# Reworking a minibinder against a bacterial toxin

The surface covered on this bacterial toxin combined a hydrophobic patch of strand and loop residues, a helix bearing a tryptophan among charged side chains, and a loop leading into a basic helix. The binder was a 66-residue helical miniprotein. All structures and binding effects described here were computed, not measured.

Target sequence: MKYEWDSEKNEWLKEERGISFEKILFHLARGDVWKLTDHPDQENYPGQRIYFVVVEDYIYLVPHVVEKDDIFLKTIIPSRKATQAYKKEQEG

Starting binder: QSPLERYLEFAESTSDDKRMLFLFFVADYVFENPELIQKAKDQGVDVRDAEELAEFIKEELRKALQ

The predicted pose of the binder on its target:
């Protein structure tokens, strides 16, 4: 099983969001996943799921597709709402 | 109903799932339309905040669909 991504998208993420798929992969390898859910639109994105990855106490949404031996990471979205929910859960 | 109109409905929904769908759409939309990132920066939007960027894109779509 290996992780793949679009290199042009990765450079955009580094430049515009200060985050990279390599950094996400580092945290995935550590098991820093708060939860894993199905993509909310299975009609248009069948089989797609979302990692909720913890990076420095912040939640990043990482939609991805699994094909055979590969996981393709689609993008990285920092989520203030998910972070608030995560931190509330950590307090309780 | 056009795809853009559908995503604008998602942005205005109270459903967490539909608002998440809009965040995913915005990520792809700004990647395909890089001038929008610069426009957002010029207007003082924190483009590293996905929700703030999404609010900016929502307003741009409203204008475009009028």
């Amino acid at each position: 099983m290996k992780y793949e991504w679009d290199s042009e998208k990765n450079e955009w993420l580094k430049e515009e969001r200060g985050i990279s798929f390599e950094k996400i992969l580092f945290h995935l390898a550590r098991g820093d996943v708060w939860k894993l859910t199905d993509h909310p639109d299975q009609e248009n994105y069948p089989g797609q799921r979302i990692y909720f990855v913890v990076v420095e106490d912040y939640i990043y949404l990482v939609p991805h597709v699994v094909e055979k031996d590969d996981i393709f990471l689609k993008t990285i979205i920092p989520s203030r709402k998910a972070t608030q929910a995560y931190k509330k859960e950590q307090e309780g | 109903q056009s795809p853009l109109e559908r995503y604008l409905e998602f942005a205005e929904s109270t459903s967490d799932d539909k608002r998440m769908l809009f965040l995913f759409f915005v990520a792809d939309y700004v990647f395909e339309n890089p001038e929008l990132i610069q426009k957002a920066k010029d207007q003082g939007v924190d483009v590293r905040d996905a929700e703030e960027l999404a609010e900016f894109i929502k307003e741009e779509l409203r204008k475009a669909l009028q």

The binder's helix 2 lay across target Pro40, Ile50, Leu61 and Ile77, helix 3 met target Trp12 and Glu16, and helix 4 began beside target Pro78 to Lys81. Each trial modified the current lead, initially this starting binder.

## Trial 1: tyrosine in place of Leu21, alanine in place of Lys41

These replacements were predicted to weaken binding greatly. Binder Leu21 had rested against target Pro40 and Asp41, while binder Lys41 formed a salt bridge with target Glu16. No reliable pose emerged, so crowding by tyrosine and loss of the charge pair were only possible explanations.

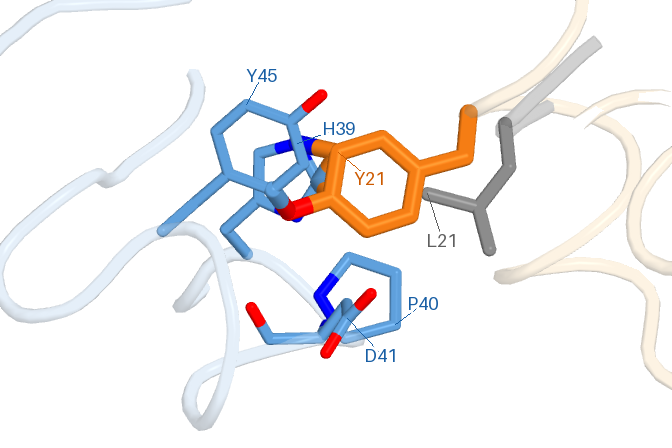
Tyrosine (orange) in place of Leu21 (gray), with target His39, Pro40, Asp41 and Tyr45 (blue). The close-ups each come from a single predicted structure, whose polar contacts are dashed; only those that persist from model to model count as bonds in the text.

## Trial 2: leucine in place of both Phe24 and Ile37

This variant was predicted to bind far more tightly and became the current lead. In helix 2, Leu24 kept target His39 and Ile50, added Pro40, and gave up Leu61, Pro63 and Ile77. In helix 3, Leu37 retained target Trp12 and also reached Glu16. Binder Ala50 gained a backbone hydrogen bond to target Pro78. The helices may have settled more comfortably, though neither leucine could be credited alone.

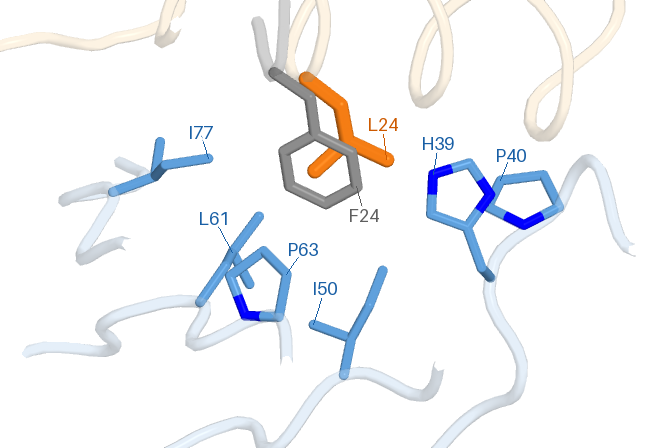
Leucine in place of Phe24, with target His39, Pro40, Ile50, Leu61, Pro63 and Ile77.

## Trial 3: alanine in place of Phe31, threonine in place of Arg48

The pair was predicted to be strongly deleterious. Binder Phe31 had lain against target Lys9 and Trp12, and Arg48, in a binder loop, had hydrogen-bonded to the backbone of target Glu16. The new placement was uncertain, but both shorter side chains probably lacked the necessary reach.

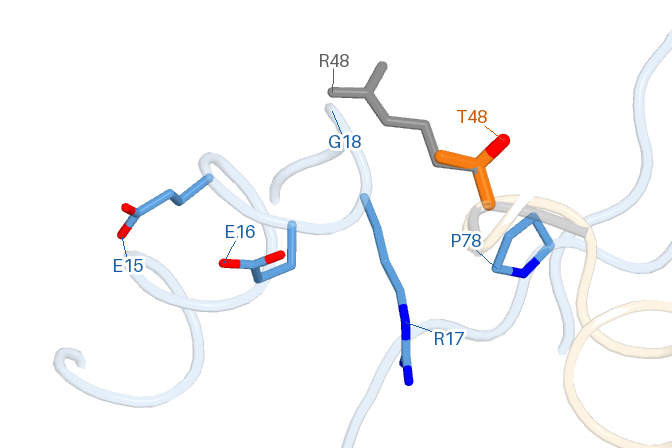
Threonine in place of Arg48, near target Glu15, Glu16 and Arg17.

## Trial 4: valine in place of Asp17, leucine in place of Lys41

Binding was predicted to diminish sharply, with no dependable model of the complex. Asp17, in binder helix 2, had touched target Pro40. Both replacements exchanged a charge for hydrocarbon, and leucine could not preserve the salt bridge to target Glu16.

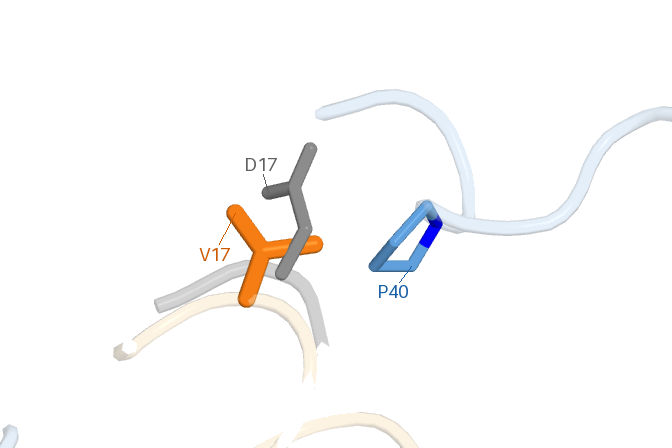
Valine in place of Asp17, beside target Pro40.

## Trial 5: serine in place of Asp49, leucine in place of Ala50

This design was predicted to bind much more weakly and could not be placed reliably. Serine removed the binder loop's charge partner for target Arg80. Leucine, at the start of helix 4, added bulk that might have obstructed the backbone hydrogen bond to target Pro78.

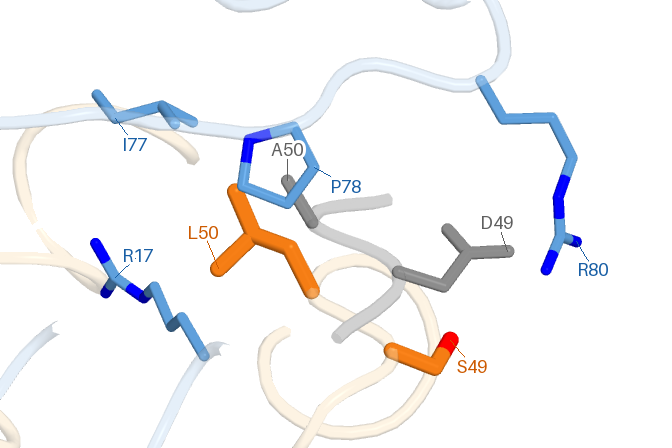
Serine and leucine in place of Asp49 and Ala50, near target Pro78 and Arg80.

## Trial 6: tryptophan in place of Ala27, aspartate in place of Glu51

Together these were predicted to weaken binding severely. Binder Ala27 had sat against target Ile77, perhaps leaving no room for an indole. Binder Glu51 had hydrogen-bonded to target Ser79 and the backbone of Arg80 and Lys81, a longer stretch for aspartate. Without a trustworthy pose, both ideas stayed tentative.

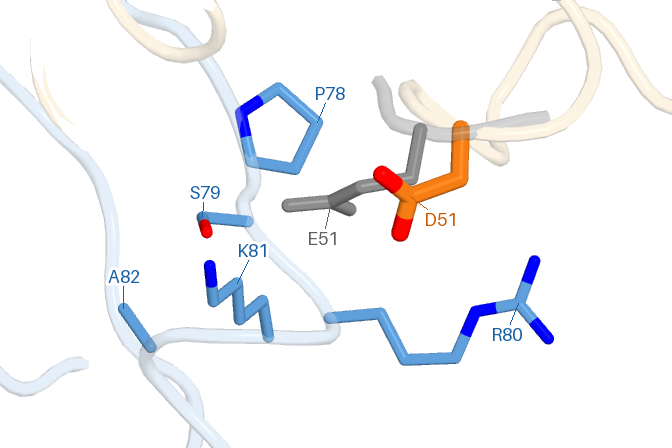
Aspartate in place of Glu51, with target Ser79, Arg80 and Lys81.

## Trial 7: tyrosine in place of Phe31, glutamate in place of Asp49

The combination was predicted to be highly deleterious, leaving the binding geometry unresolved. It added a hydroxyl to the ring beside target Lys9 and Trp12 and lengthened the acid paired with target Arg80. The earlier contacts did not explain why such conservative changes cost so much.

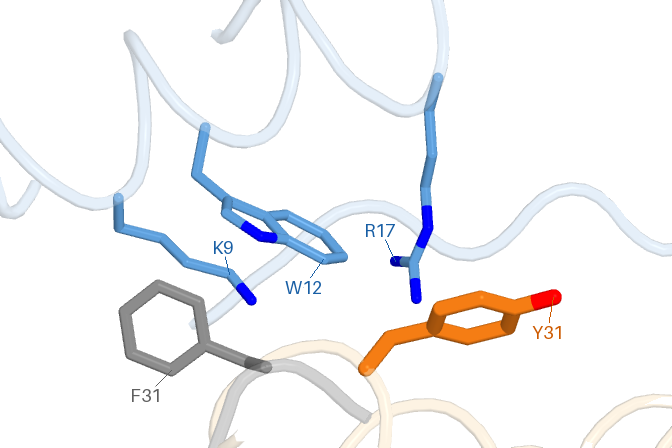
Tyrosine in place of Phe31, with target Lys9, Trp12 and Arg17.

## Trial 8: serine in place of Ala27, tyrosine in place of Phe31

These helix 2 replacements were predicted to strengthen binding, and both entered the current lead. Binder Ser27 stayed against target Ile77 and gained a hydrogen bond to Arg17, plausibly because its hydroxyl added little bulk. Binder Tyr31 preserved the packing with target Lys9 and Trp12. Tyrosine was thus acceptable alongside Ser27, casting suspicion on the glutamate in trial 7.

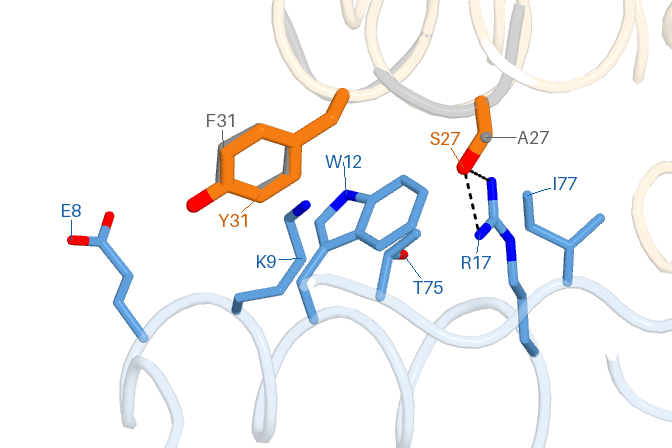
Serine and tyrosine in place of Ala27 and Phe31, with target Lys9, Trp12, Arg17 and Ile77.

## Trial 9: methionine in place of both Leu21 and Glu51

The two methionines were predicted to diminish binding greatly, and no convincing pose remained. Position 21, previously against target Pro40 and Asp41, stayed hydrophobic. At position 51, a thioether was probably a poor substitute for a carboxylate accepting hydrogen bonds from the target.

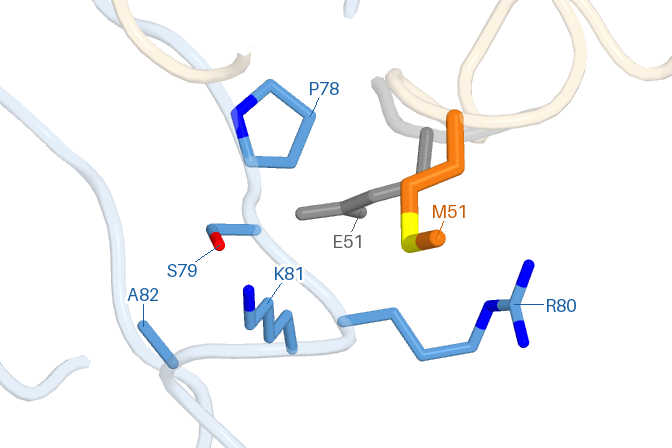
Methionine in place of Glu51, near target Ser79, Arg80 and Lys81.

## Trial 10: phenylalanine in place of Leu23, arginine in place of Glu52

This pair was predicted to be roughly neutral and was not kept. Binder Leu23 had only grazed target Leu61 and Ile77, whereas phenylalanine engaged both, plus Ser79. However, binder Arg52 put positive charge near target Arg80, and the binder lost its salt bridge to Lys81 and backbone hydrogen bond to Pro78. Gains and losses may have cancelled.

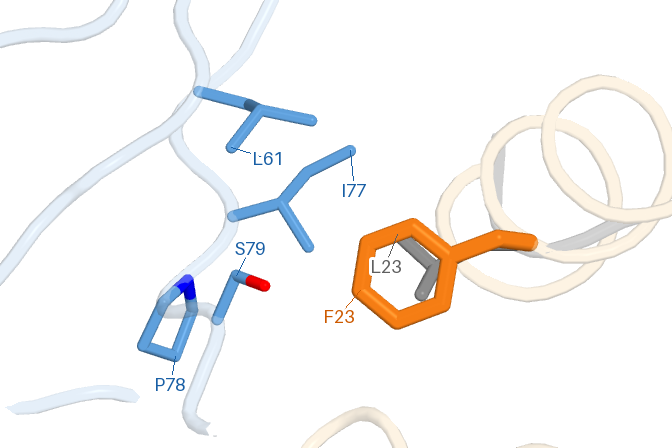
Phenylalanine in place of Leu23, with target Leu61, Ile77 and Ser79.

## Trial 11: tryptophan in place of Leu23, methionine in place of Tyr31

The resulting binder was predicted to bind far more weakly, with no credible placement. Tryptophan may have overfilled the space beside target Leu61 and Ile77, while methionine removed the ring that had met target Lys9 and Trp12.

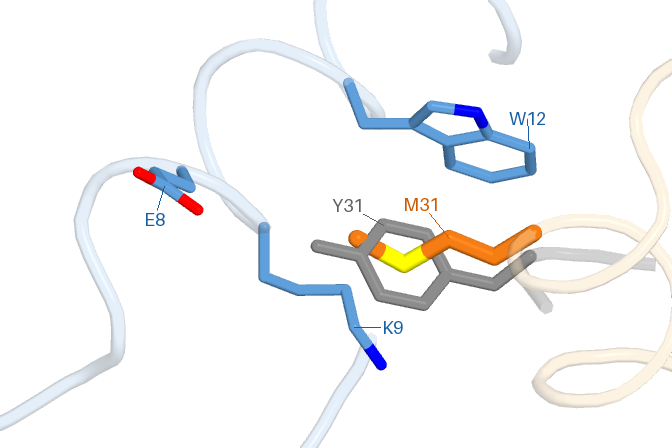
Methionine in place of Tyr31, near target Glu8, Lys9 and Trp12.

## Trial 12: arginine in place of Tyr31, glutamine in place of Glu51

Binding was predicted to weaken drastically. Arginine introduced a like charge where tyrosine had touched target Lys9, and glutamine neutralized the acid facing target Arg80 and Lys81. Either could have mattered, but the pose was too uncertain to tell.

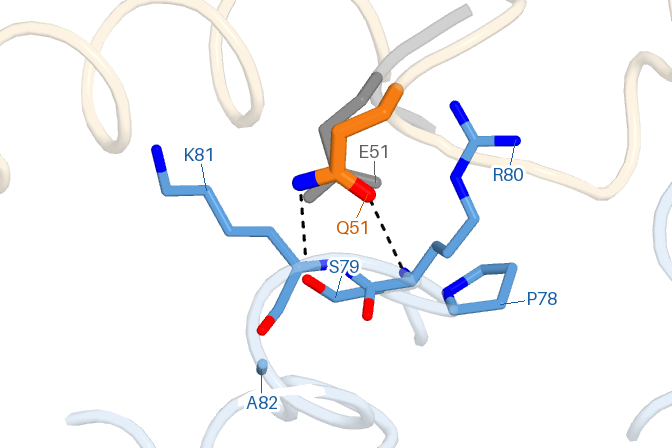
Glutamine in place of Glu51, beside target Ser79, Arg80 and Lys81.

## Trial 13: alanine in place of Leu4, aspartate in place of Glu51

These replacements were predicted to be very deleterious. Binder Asp51 still hydrogen-bonded to the backbone of target Arg80 and Lys81 but lost Ser79, and binder Asp16 lost its salt bridge to target Lys81. Aspartate seemed too short. Position 4, in helix 1, had no lasting target contact either way, though alanine might have loosened the fold.

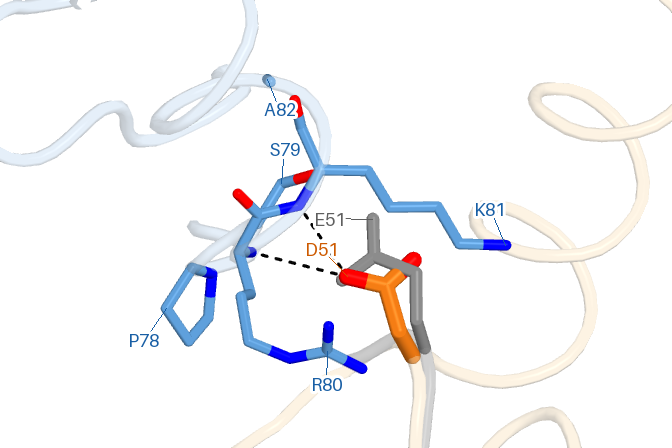
Aspartate in place of Glu51, alongside target Pro78 to Ala82.

## Trial 14: asparagine in place of Tyr7, glutamine in place of Arg19

These replacements were predicted to boost binding and were carried into the current lead. Tyr7, in binder helix 1, had merely brushed target Tyr45, and asparagine made no persistent contact. Nor did either residue at position 19, in helix 2. The contacts did not explain the gain.

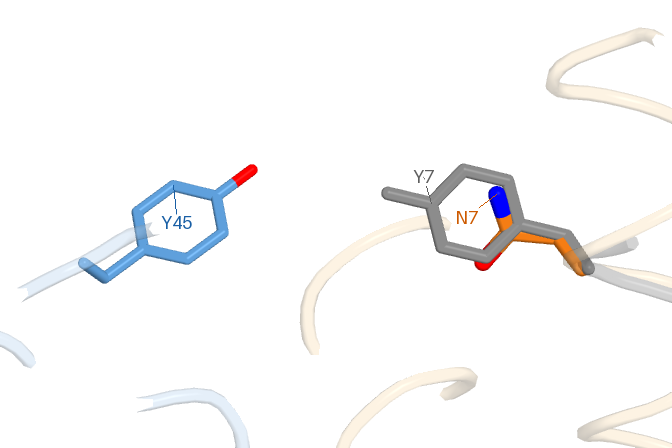
Asparagine in place of Tyr7, with target Tyr45.

## Trial 15: serine in place of Glu51, alanine in place of Lys58

This helix 4 pair was predicted to diminish binding steeply. Binder Ser51 scarcely reached target Arg80 and Lys81, and the glutamate's hydrogen bonds vanished. Binder Asp16 and Arg48 also lost polar links to the target. Position 58 had no stable target contact before or after, making serine the likelier, though unproven, cause.

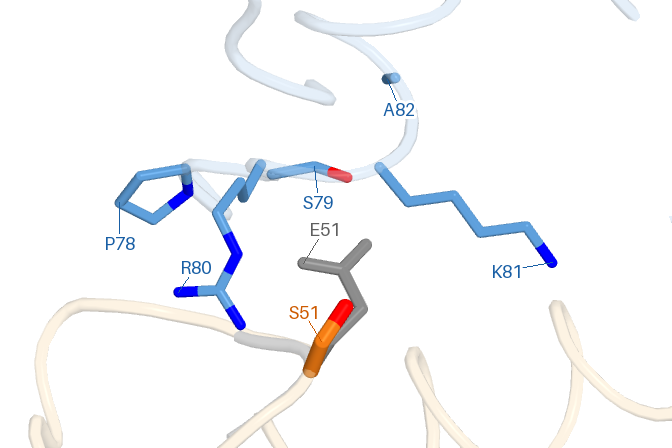
Serine in place of Glu51, with target Ser79, Arg80 and Lys81.

## Trial 16: tryptophan in place of both Met20 and Glu51

This variant was predicted to bind much more weakly and had no well-defined pose. Flexible Met20, in binder helix 2, had nestled among target Pro40, Ile50 and Leu61, where a rigid indole might not have fitted. The other tryptophan could not accept hydrogen bonds as glutamate had.

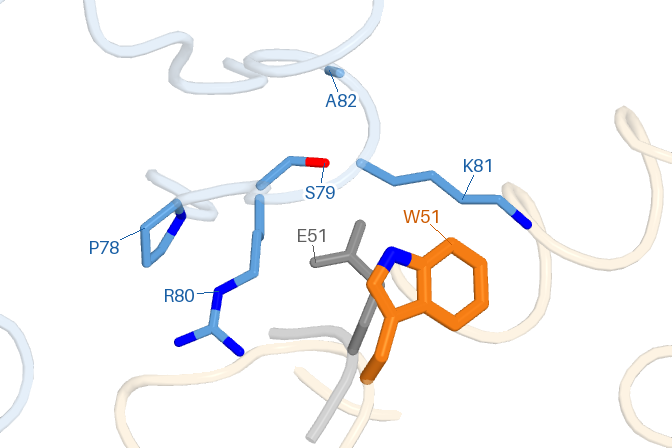
Tryptophan in place of Glu51, near target Pro78 to Ala82.

## Trial 17: glutamate in place of Arg48, alanine in place of Asp49

These loop replacements were predicted to weaken binding, so the current lead stood. Binder Glu48 still touched target Arg17 but lacked arginine's hydrogen bonds to the Glu15 and Glu16 backbone. Alanine gave up the salt bridge to target Arg80, which paired instead with binder Asp46 and Glu52, perhaps softening the loss.

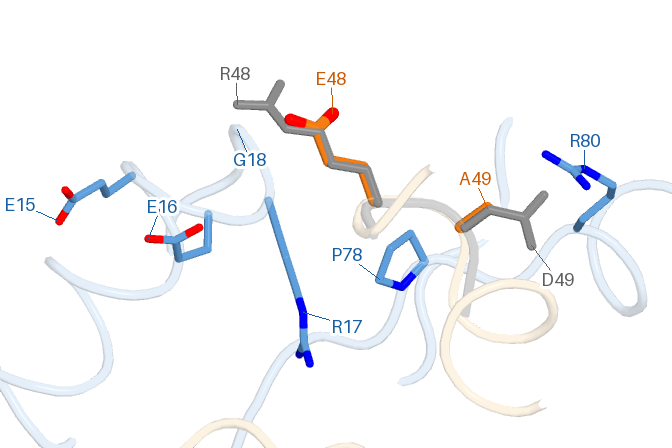
Glutamate and alanine in place of Arg48 and Asp49, with target Glu15, Glu16, Arg17 and Arg80.

## What this target wanted from a binder

The best design came from trial 14 and was predicted to bind far more tightly than the start. It carried Asn7, Gln19, Leu24, Ser27, Tyr31 and Leu37.

Final binder: QSPLERNLEFAESTSDDKQMLFLLFVSDYVYENPELLQKAKDQGVDVRDAEELAEFIKEELRKALQ

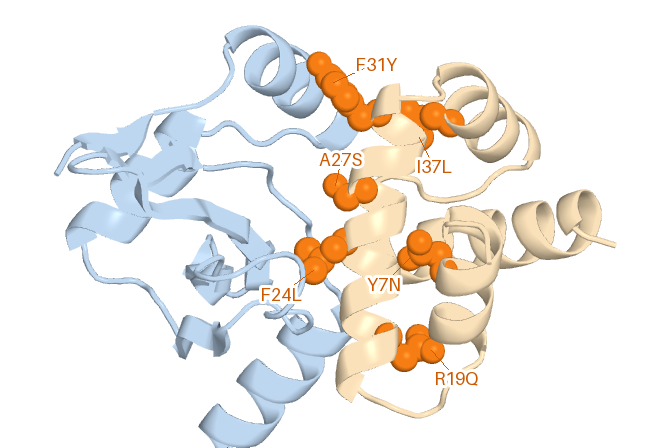
The final complex, with the target pale blue, the binder pale orange and replaced side chains as orange spheres.

Because replacements came in pairs, preferences at single positions remained inferences. The predictions favored medium-sized hydrophobic side chains at binder positions 20 and 24 over target Ile50, a small hydroxyl at 27 beside target Arg17, and an aromatic ring at 31 with leucine at 37 around target Trp12.

They also favored keeping the binder's charged contacts: Lys41 and Arg48 toward target Glu16, Asp49 toward target Arg80, and Glu51 toward target Ser79 to Lys81. Every pair that altered Glu51 was predicted to weaken binding greatly, even with aspartate or glutamine. The predictions likewise argued against combinations that removed the ring at 31 or put tryptophan at 20, 23 or 27.